A small three-stranded binder on an acetyltransferase-domain surface

The binder covers a patch of the target made largely of exposed strand edges, with a loop joining two of the strands and a few aromatic and charged residues around the rim. The target is an N-acetyltransferase domain-containing protein from Bacilli, and the chain modelled may be only one domain of it. The binder is a 69-residue minibinder with three strands and one helix.

Target sequence: MLNFLYEGCIVGTIEYGPASDLINSCTHGKYKNLYEIGTVFVRPDYQGQGIGNLLLNAMIQELQCKGIKEFCMDSGYSNAQKIWRKRFGEPEYFLENYWAEGQHHLIWKIKI

Starting binder sequence: MPTYRELVLLFADGRVLRFRFPADERQAREIRSALLEAANSDDPSRYVIVVRAAEDGATDDLEIEIRRR

Predicted starting complex, target first:
């Protein structure tokens, strides 16, 4: 088996794939054929420099090049929810108190 | 729909690494958790990304592990 090691300081991440089991459960399968963009993270001491937008814009362009017309995204974290609301508008699903009192789960479908 | 997820990592030195791994929800959750732990660490250089090719060699699928050394 061939192993490769990568070292260094990760400052940002982004991921795409099929919609997660959580999204499919919460949407009752309505999103089963959508790509999901997730794992959008920027290391705290690198925030405020546009890295998150850079990663997201590049990923959206990649999906567009594949002919994909829409994707989904979710979040249970209030800070991310504020950012996604500002960029994409109101979520299609608002799951009140899904995790705990005051801790909601939001799911967007985004046309691109 | 693909049977894989693709993870993109940006490093402080400007490197960009892309990995495809099986769309297994359990494995994906483990990878995401380890990435967040490493990226939020006070010493992120202590974490390594181990990438393994599929043992049968017939696919582009990779297995990814993020661990503290």
């Amino acid at each position: 088996m061939l192993n490769f090691l990568y070292e260094g300081c990760i400052v940002g991440t982004i991921e795409y794939g099929p919609a997660s089991d959580l999204i499919n459960s919460c949407t009752h399968g309505k999103y089963k054929n959508l790509y999901e963009i997730g794992t959008v993270f920027v290391r705290p001491d690198y925030q405020g420099q546009g890295i998150g937008n850079l990663l997201l814009n590049a990923m959206i362009q990649e999906l567009q090049c594949k002919g994909i017309k829409e994707f989904c995204m979710d979040s249970g974290y209030s800070n991310a929810q504020k950012i996604w609301r500002k960029r994409f508008g109101e979520p299609e699903y608002f799951l009140e108190n899904y995790w705990a009192e005051g801790q909601h789960h939001l799911i967007w479908k985004i046309k691109i | 729909m693909p049977t894989y997820r693709e993870l993109v990592l940006l490093f402080a030195d400007g490197r960009v690494l892309r990995f495809r791994f099986p769309a297994d929800e359990r494995q994906a959750r483990e990878i995401r958790s380890a990435l967040l732990e490493a990226a939020n660490s006070d010493d992120p250089s202590r974490y390594v990304i181990v990438v393994r090719a599929a043992e049968d060699g017939a696919t582009d699928d990779l297995e990814i592990e993020i661990r503290r050394r």

In the starting model, the binder's first strand ran alongside target residues Val11 to Tyr16, with backbone hydrogen bonds from binder Glu6, Val8 and Leu10. Its third strand did the same along target Leu2 to Tyr6, through binder Ile49, Val51 and Ala53. Between these two seams, binder Phe11, Ala12 and Pro44 covered the target loop around Gly8 and Cys9. The binder's helix lay over target Phe41, and arginines at the edge met target Glu7, Glu15 and Glu36. Every structure here, and every gain, loss or lack of change, is a computer's estimate and not a laboratory measurement.

The first mutant carried L36R, on the binder's helix. Leu36 lay against target Phe41, an apolar side chain on an aromatic one. L36R appeared beneficial to predicted binding, and by a large margin, so it was carried into the working design. In the model Arg36 kept the contact with Phe41 and added target Tyr77, both touching its ring and hydrogen bonding to it. A likely reason is that a long polar side chain can satisfy the tyrosine's hydroxyl, which leucine cannot.

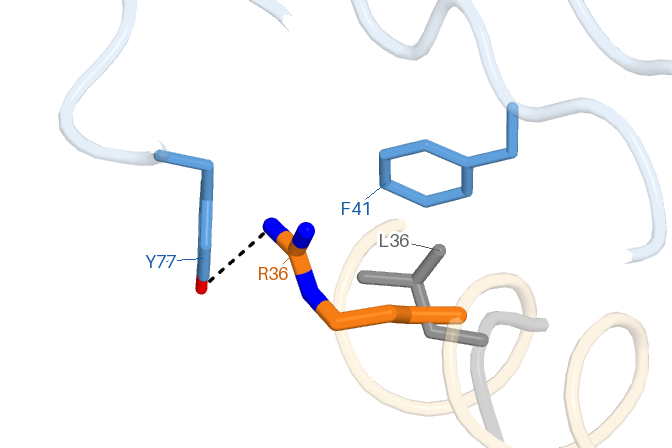
Close-up of L36R, with the old side chain in gray, the new one in orange and target residues Phe41 and Tyr77 in blue. In every panel, a dashed line is a polar contact in that particular model; only those that persist from model to model count as bonds in the text.

The next mutant combined A39L, one helical turn further along, with S45Y, in the loop before the third strand. Ala39 offered little more than a backbone hydrogen bond to target Arg43, and Ser45 had no steady contact with the target. With both edits made, binding to the target was predicted to be better, and both joined L36R in the working design. Leu39 now reached target Ile10, Phe41, Val42 and Arg43 while keeping the backbone hydrogen bond, and Tyr45 lay over target Gly8 and Cys9. Arg36 lost its hydrogen bond to Tyr77 but still touched the ring. The gain probably reflects the added apolar and aromatic surface, though the two edits were made together and their shares are unknown.

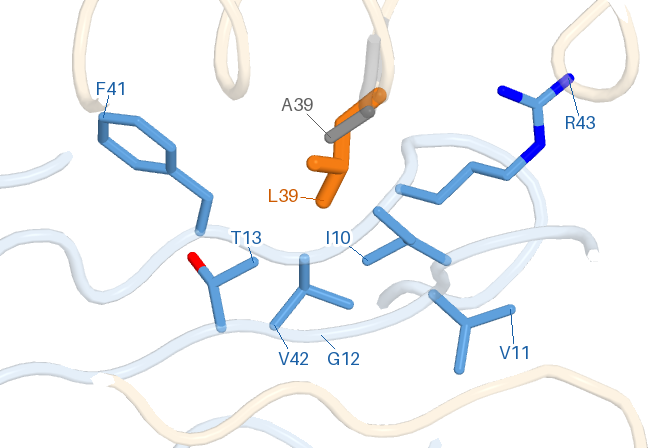
Close-up of A39L, with target residues Ile10, Val11, Gly12, Thr13, Phe41, Val42 and Arg43.

F11A came next, at the end of the binder's first strand. Phe11 covered target Gly8, Cys9 and Ile10. With F11A under evaluation, the resulting mutant was predicted to be a looser binder of the target than the working design, and the phenylalanine stayed. Ala11 touched only target Tyr6, and nearby Arg15 lost its hydrogen bond to the backbone of target Glu7. The simplest inference is that alanine is too small to replace the aromatic ring over this loop.

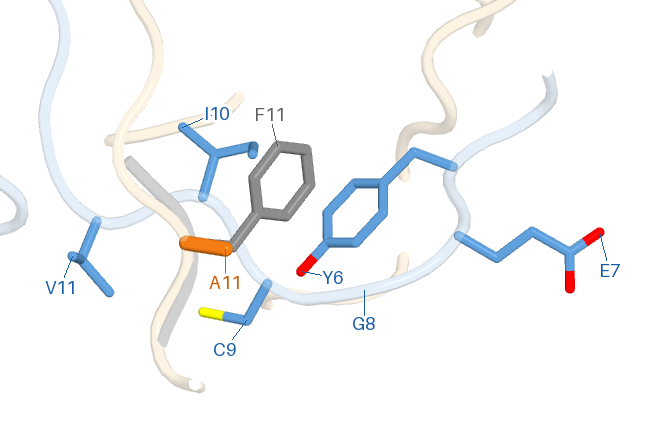
Close-up of F11A, with target residues Tyr6, Glu7, Gly8, Cys9, Ile10 and Val11.

V51P placed a proline in the middle of the third strand. Val51 paired with target Phe4 through backbone hydrogen bonds and rested its side chain on target Tyr6. The V51P mutant's predicted binding underperformed that of the working design, so Val51 was kept. Pro51 still touched Phe4 and Tyr6, but the backbone pairing with Phe4 was gone, and so was that of neighboring Ala53 with target Leu2. Proline has no backbone NH to give, which probably explains much of the loss.

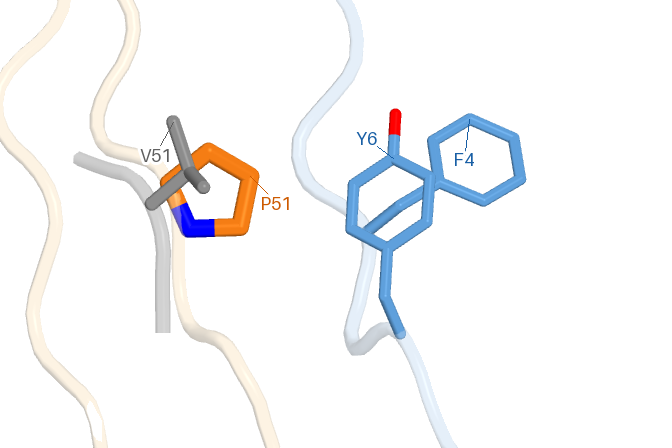
Close-up of V51P, with target residues Phe4 and Tyr6.

Two edits followed together: E6L on the first strand and V50I on the third. Glu6 paired with target Tyr16 through the backbone, and its side chain also hydrogen bonded to that tyrosine while sitting near the like charge of target Glu62. Val50 lay against target Leu5. The pair of edits appeared inconsequential for predicted binding, and neither was adopted. Leu6 kept the backbone pairing and the contact with Tyr16, while Ile50 only grazed Phe4 and Leu5. Losing a hydrogen bond may have been balanced by moving a negative charge away from Glu62.

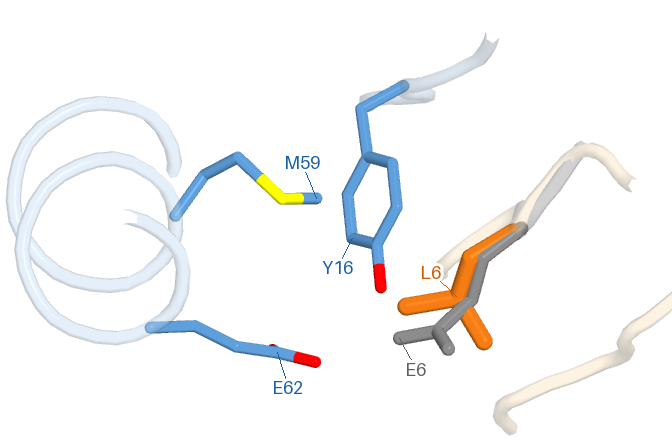
Close-up of E6L from the E6L and V50I mutant, with target residues Tyr16, Met59 and Glu62.

The same glutamate was then changed by E6K, which swapped its negative charge for a positive one near target Glu62. With E6K in place, binding to the target was predicted to be poorer, and Glu6 remained. Lys6 held the backbone pairing and its contact with Tyr16, and binder Arg5 even gained salt bridges with target Glu15 and Glu36. Against that, binder Tyr4 lost its contact and hydrogen bond with Tyr16, which may account for the drop. Favorable charge on paper was evidently not enough.

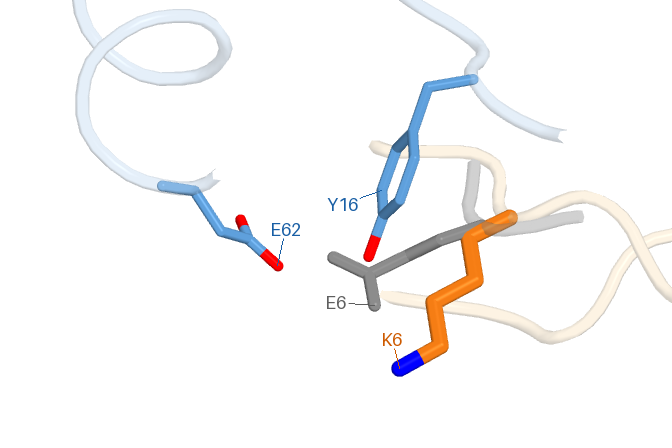
Close-up of E6K, with target residues Tyr16 and Glu62.

On the second strand, R15A and R20W were tried as a pair. The side chain of Arg15 hydrogen bonded to the backbone of target Glu7, while Arg20 sat near the like charge of target Lys66. With R15A and R20W under evaluation, the mutant was predicted to be a looser binder of the target than the working design, and both arginines stayed. Ala15 just brushed Tyr6, and Trp20 did little more at Tyr16. Binder Tyr4 again lost its hold on Tyr16. Alanine cannot replace arginine's hydrogen bond, a plausible part of the cost, but the pair does not show which edit mattered more.

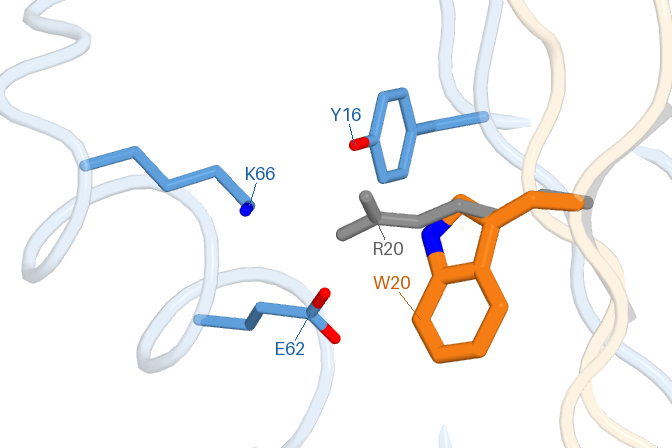
Close-up of R20W, with target residues Tyr16, Glu62 and Lys66.

The next mutant joined E6Y to F21K, the latter on the second strand. Glu6 made the Tyr16 contacts already described, and Phe21 only skimmed target Glu15. The binding of the E6Y and F21K mutant was predicted to underperform that of the working design, so neither edit was kept. Lys21 did form a salt bridge with Glu15, and Tyr6 retained the backbone pairing. However, binder Tyr4 came away from Tyr16, and binder Arg18 lost its salt bridge with Glu62. Those losses may have outweighed the new charge pair, but the two edits cannot be separated.

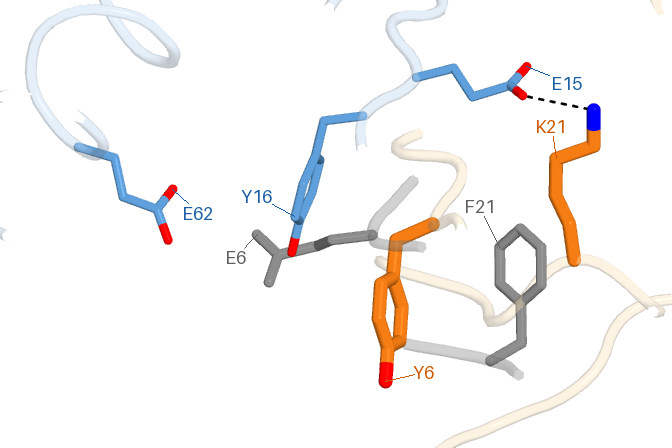
Close-up of E6Y and F21K, with target residues Glu15, Tyr16 and Glu62.

E6L was then made alone, with Glu6 still touching Tyr16 and facing Glu62 as before. By itself, E6L appeared inconsequential for predicted binding, and the working design did not change. Leu6 again kept the backbone pairing and its contact with Tyr16. The result agrees with the earlier double mutant: an uncharged, apolar side chain seems tolerated here, perhaps because the contact with the tyrosine ring survives.

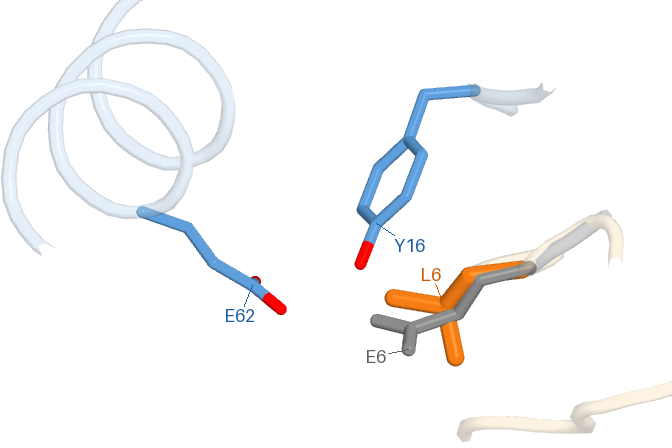
Close-up of E6L made alone, with target residues Tyr16 and Glu62.

V8L and F11A were made together on the first strand. Val8 paired with target Ile14 through the backbone and set its side chain against it, while Phe11 covered Gly8, Cys9 and Ile10. With both edits made, binding was predicted to be far poorer, and both original residues stayed. The model gave no trustworthy placement of the mutant on the target, so there are no new contacts to interpret. F11A alone had produced a milder predicted loss, which raises suspicion about V8L without proving it.

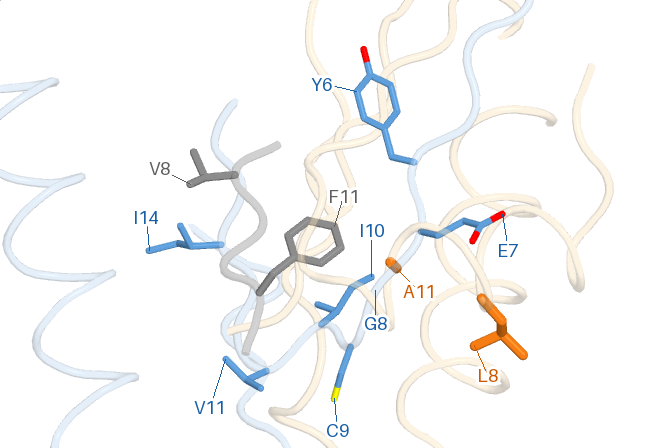
Close-up of V8L and F11A, with the mutant laid onto the earlier design's pose, and target residues Tyr6, Glu7, Gly8, Cys9, Ile10, Val11 and Ile14.

V8L returned with a different partner, S41D, in the loop after the helix. Val8 had the same role against Ile14, and Ser41 made a backbone hydrogen bond to target Arg43. With V8L and S41D under evaluation, the mutant was predicted to be a much looser binder of the target than the working design, and it was set aside. Again no reliable pose emerged. V8L is common to both severe losses, and leucine's extra bulk may not fit the strand seam, but it was not tested alone.

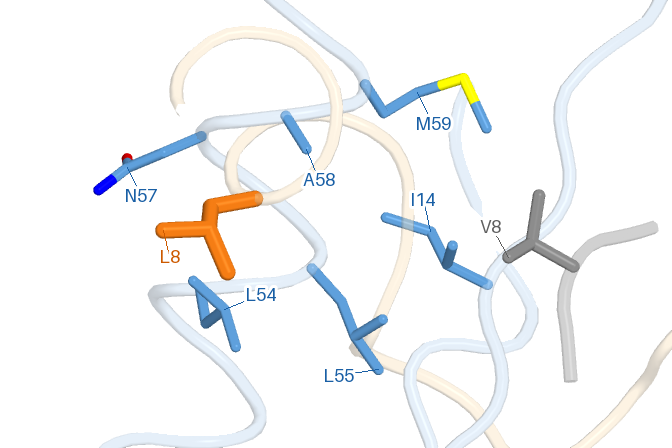
Close-up of V8L, with the mutant laid onto the earlier design's pose, and target residues Ile14, Leu54, Leu55, Asn57, Ala58 and Met59.

E25P changed a loop residue at the rim. Glu25 touched target Ser20 and Asp21, and its side chain hydrogen bonded to the backbone of Asp21 despite the like charge nearby. The E25P mutant's predicted binding paralleled that of the working design, which kept Glu25. Pro25 made only slight contact with Asp21. Removing the repulsion between two acids may have offset the lost hydrogen bond.

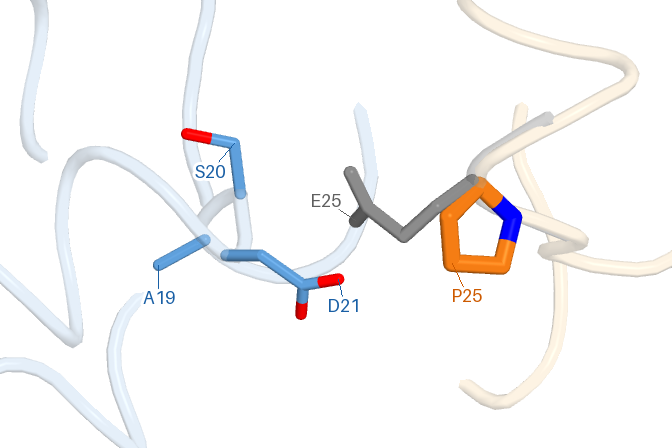
Close-up of E25P, with target residues Ala19, Ser20 and Asp21.

R36E revisited the helix position where arginine had replaced leucine. Arg36 lay against target Phe41 and Tyr77. R36E appeared inconsequential for predicted binding, and arginine was retained. Glu36 still touched Phe41 and hydrogen bonded to Tyr77. Since side chains of opposite charge scored alike, polarity and reach toward the tyrosine probably matter more here than the sign of the charge.

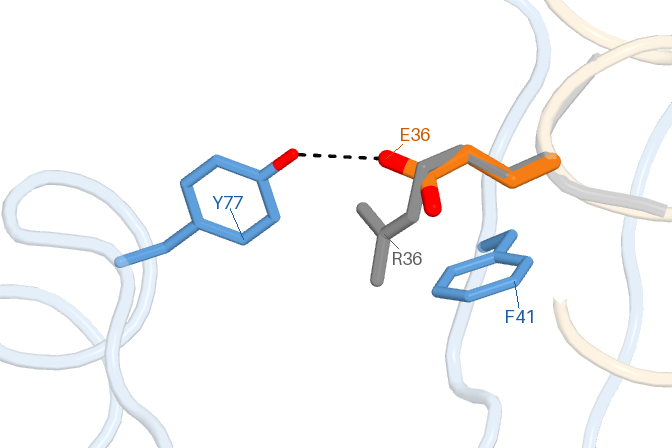
Close-up of R36E, with target residues Phe41 and Tyr77.

I49L exchanged one apolar residue for another on the third strand. Ile49 paired with target Tyr6 through the backbone and touched both Tyr6 and Ile10. With I49L made, binding to the target was predicted to be comparable, and isoleucine stayed. Leu49 kept the pairing and the contact with Tyr6 but lost Ile10. The two side chains are similar in size and polarity, which fits the small effect.

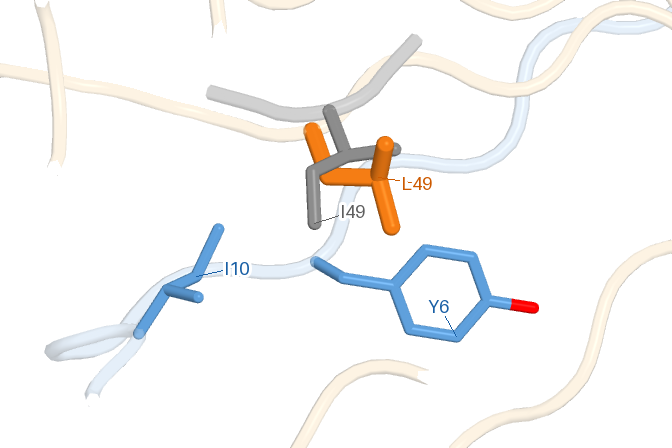
Close-up of I49L, with target residues Tyr6 and Ile10.

R20N and L39E were then combined. Arg20 sat near target Lys66 without a favorable contact, while Leu39 filled the space among Ile10, Phe41, Val42 and Arg43. With R20N and L39E under evaluation, the mutant was predicted to be a far looser binder of the target than the working design, and neither edit was kept. Asn20 found no steady contact, and Glu39 kept only Phe41, losing even the backbone hydrogen bond to Arg43. Putting a charge in a largely apolar spot is the likelier cause, though R20N was not tested separately.

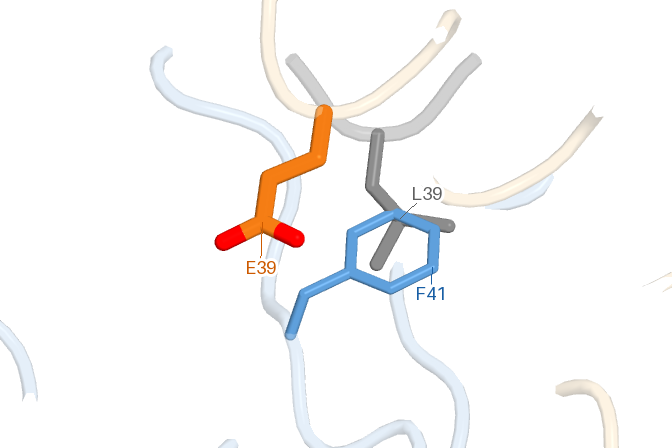
Close-up of L39E, with the old binder laid onto the new pose, and target residue Phe41.

R52S and A53P were paired at the end of the third strand. Arg52 lay against target Met1, and Ala53 paired with target Leu2 through the backbone. The predicted binding of the R52S and A53P mutant paralleled that of the working design, so the original residues remained. Ser52 skimmed Asn3, and Pro53 gave up the backbone pairing but touched Met1. That new contact may have compensated, and this end of the strand seems more forgiving than Val51.

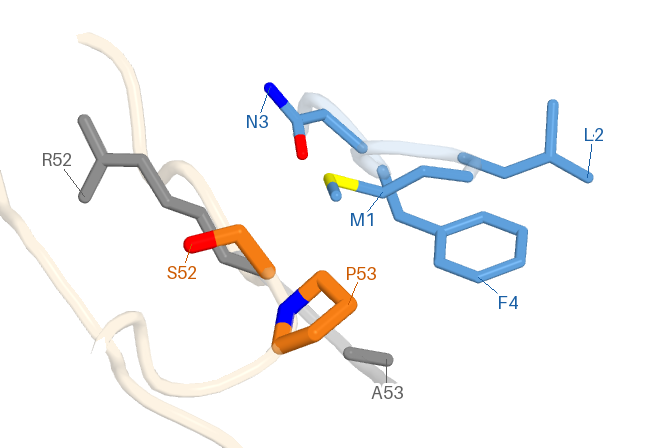
Close-up of R52S and A53P, with target residues Met1, Leu2, Asn3 and Phe4.

The best design overall was therefore the starting binder with L36R, A39L and S45Y, predicted to bind far better than the start.

Final binder sequence: MPTYRELVLLFADGRVLRFRFPADERQAREIRSALREALNSDDPYRYVIVVRAAEDGATDDLEIEIRRR

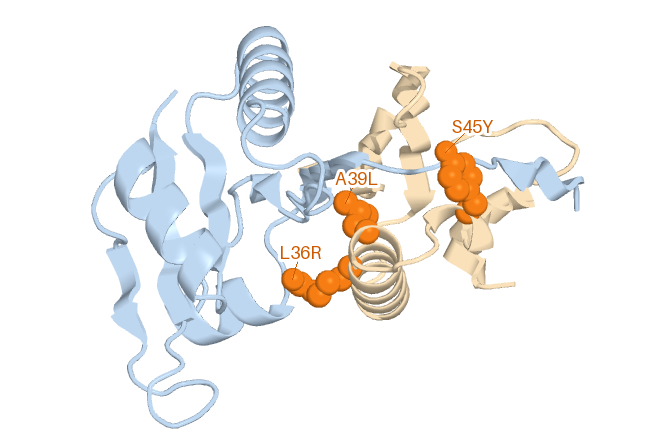
The whole final complex, with the target in pale blue, the binder in pale orange and the side chains that differ from the start shown as orange spheres.

Taken together, the predictions favor a binder that extends the target's strand edges and then covers the loop between them. In the first strand, position 8 seems to want valine against target Ile14, and leucine is best avoided, with the caution that it was always tested alongside another edit. Position 11 needs a large aromatic side chain over Gly8, Cys9 and Ile10. In the third strand, position 51 needs a residue that can hydrogen bond through its backbone, so not proline, while position 49 accepts either isoleucine or leucine. On the helix, position 36 favors a long polar side chain that reaches Tyr77, of either charge. Position 39 appears to favor an apolar residue among Ile10, Phe41 and Val42, and to disfavor an acid, although both edits there came with partners. Tyrosine at position 45 arrived with the leucine at 39, so its own value is unproven. Position 6 tolerates glutamate or leucine against Tyr16 but not lysine, and tyrosine there is unresolved. Arg15 looks worth keeping for its hydrogen bond to Glu7, again with some doubt. The rim at position 25 and the strand end at 52 and 53 appear to leave more freedom. A new salt bridge at the edge is a poor bargain if it disturbs the contacts already holding Tyr16.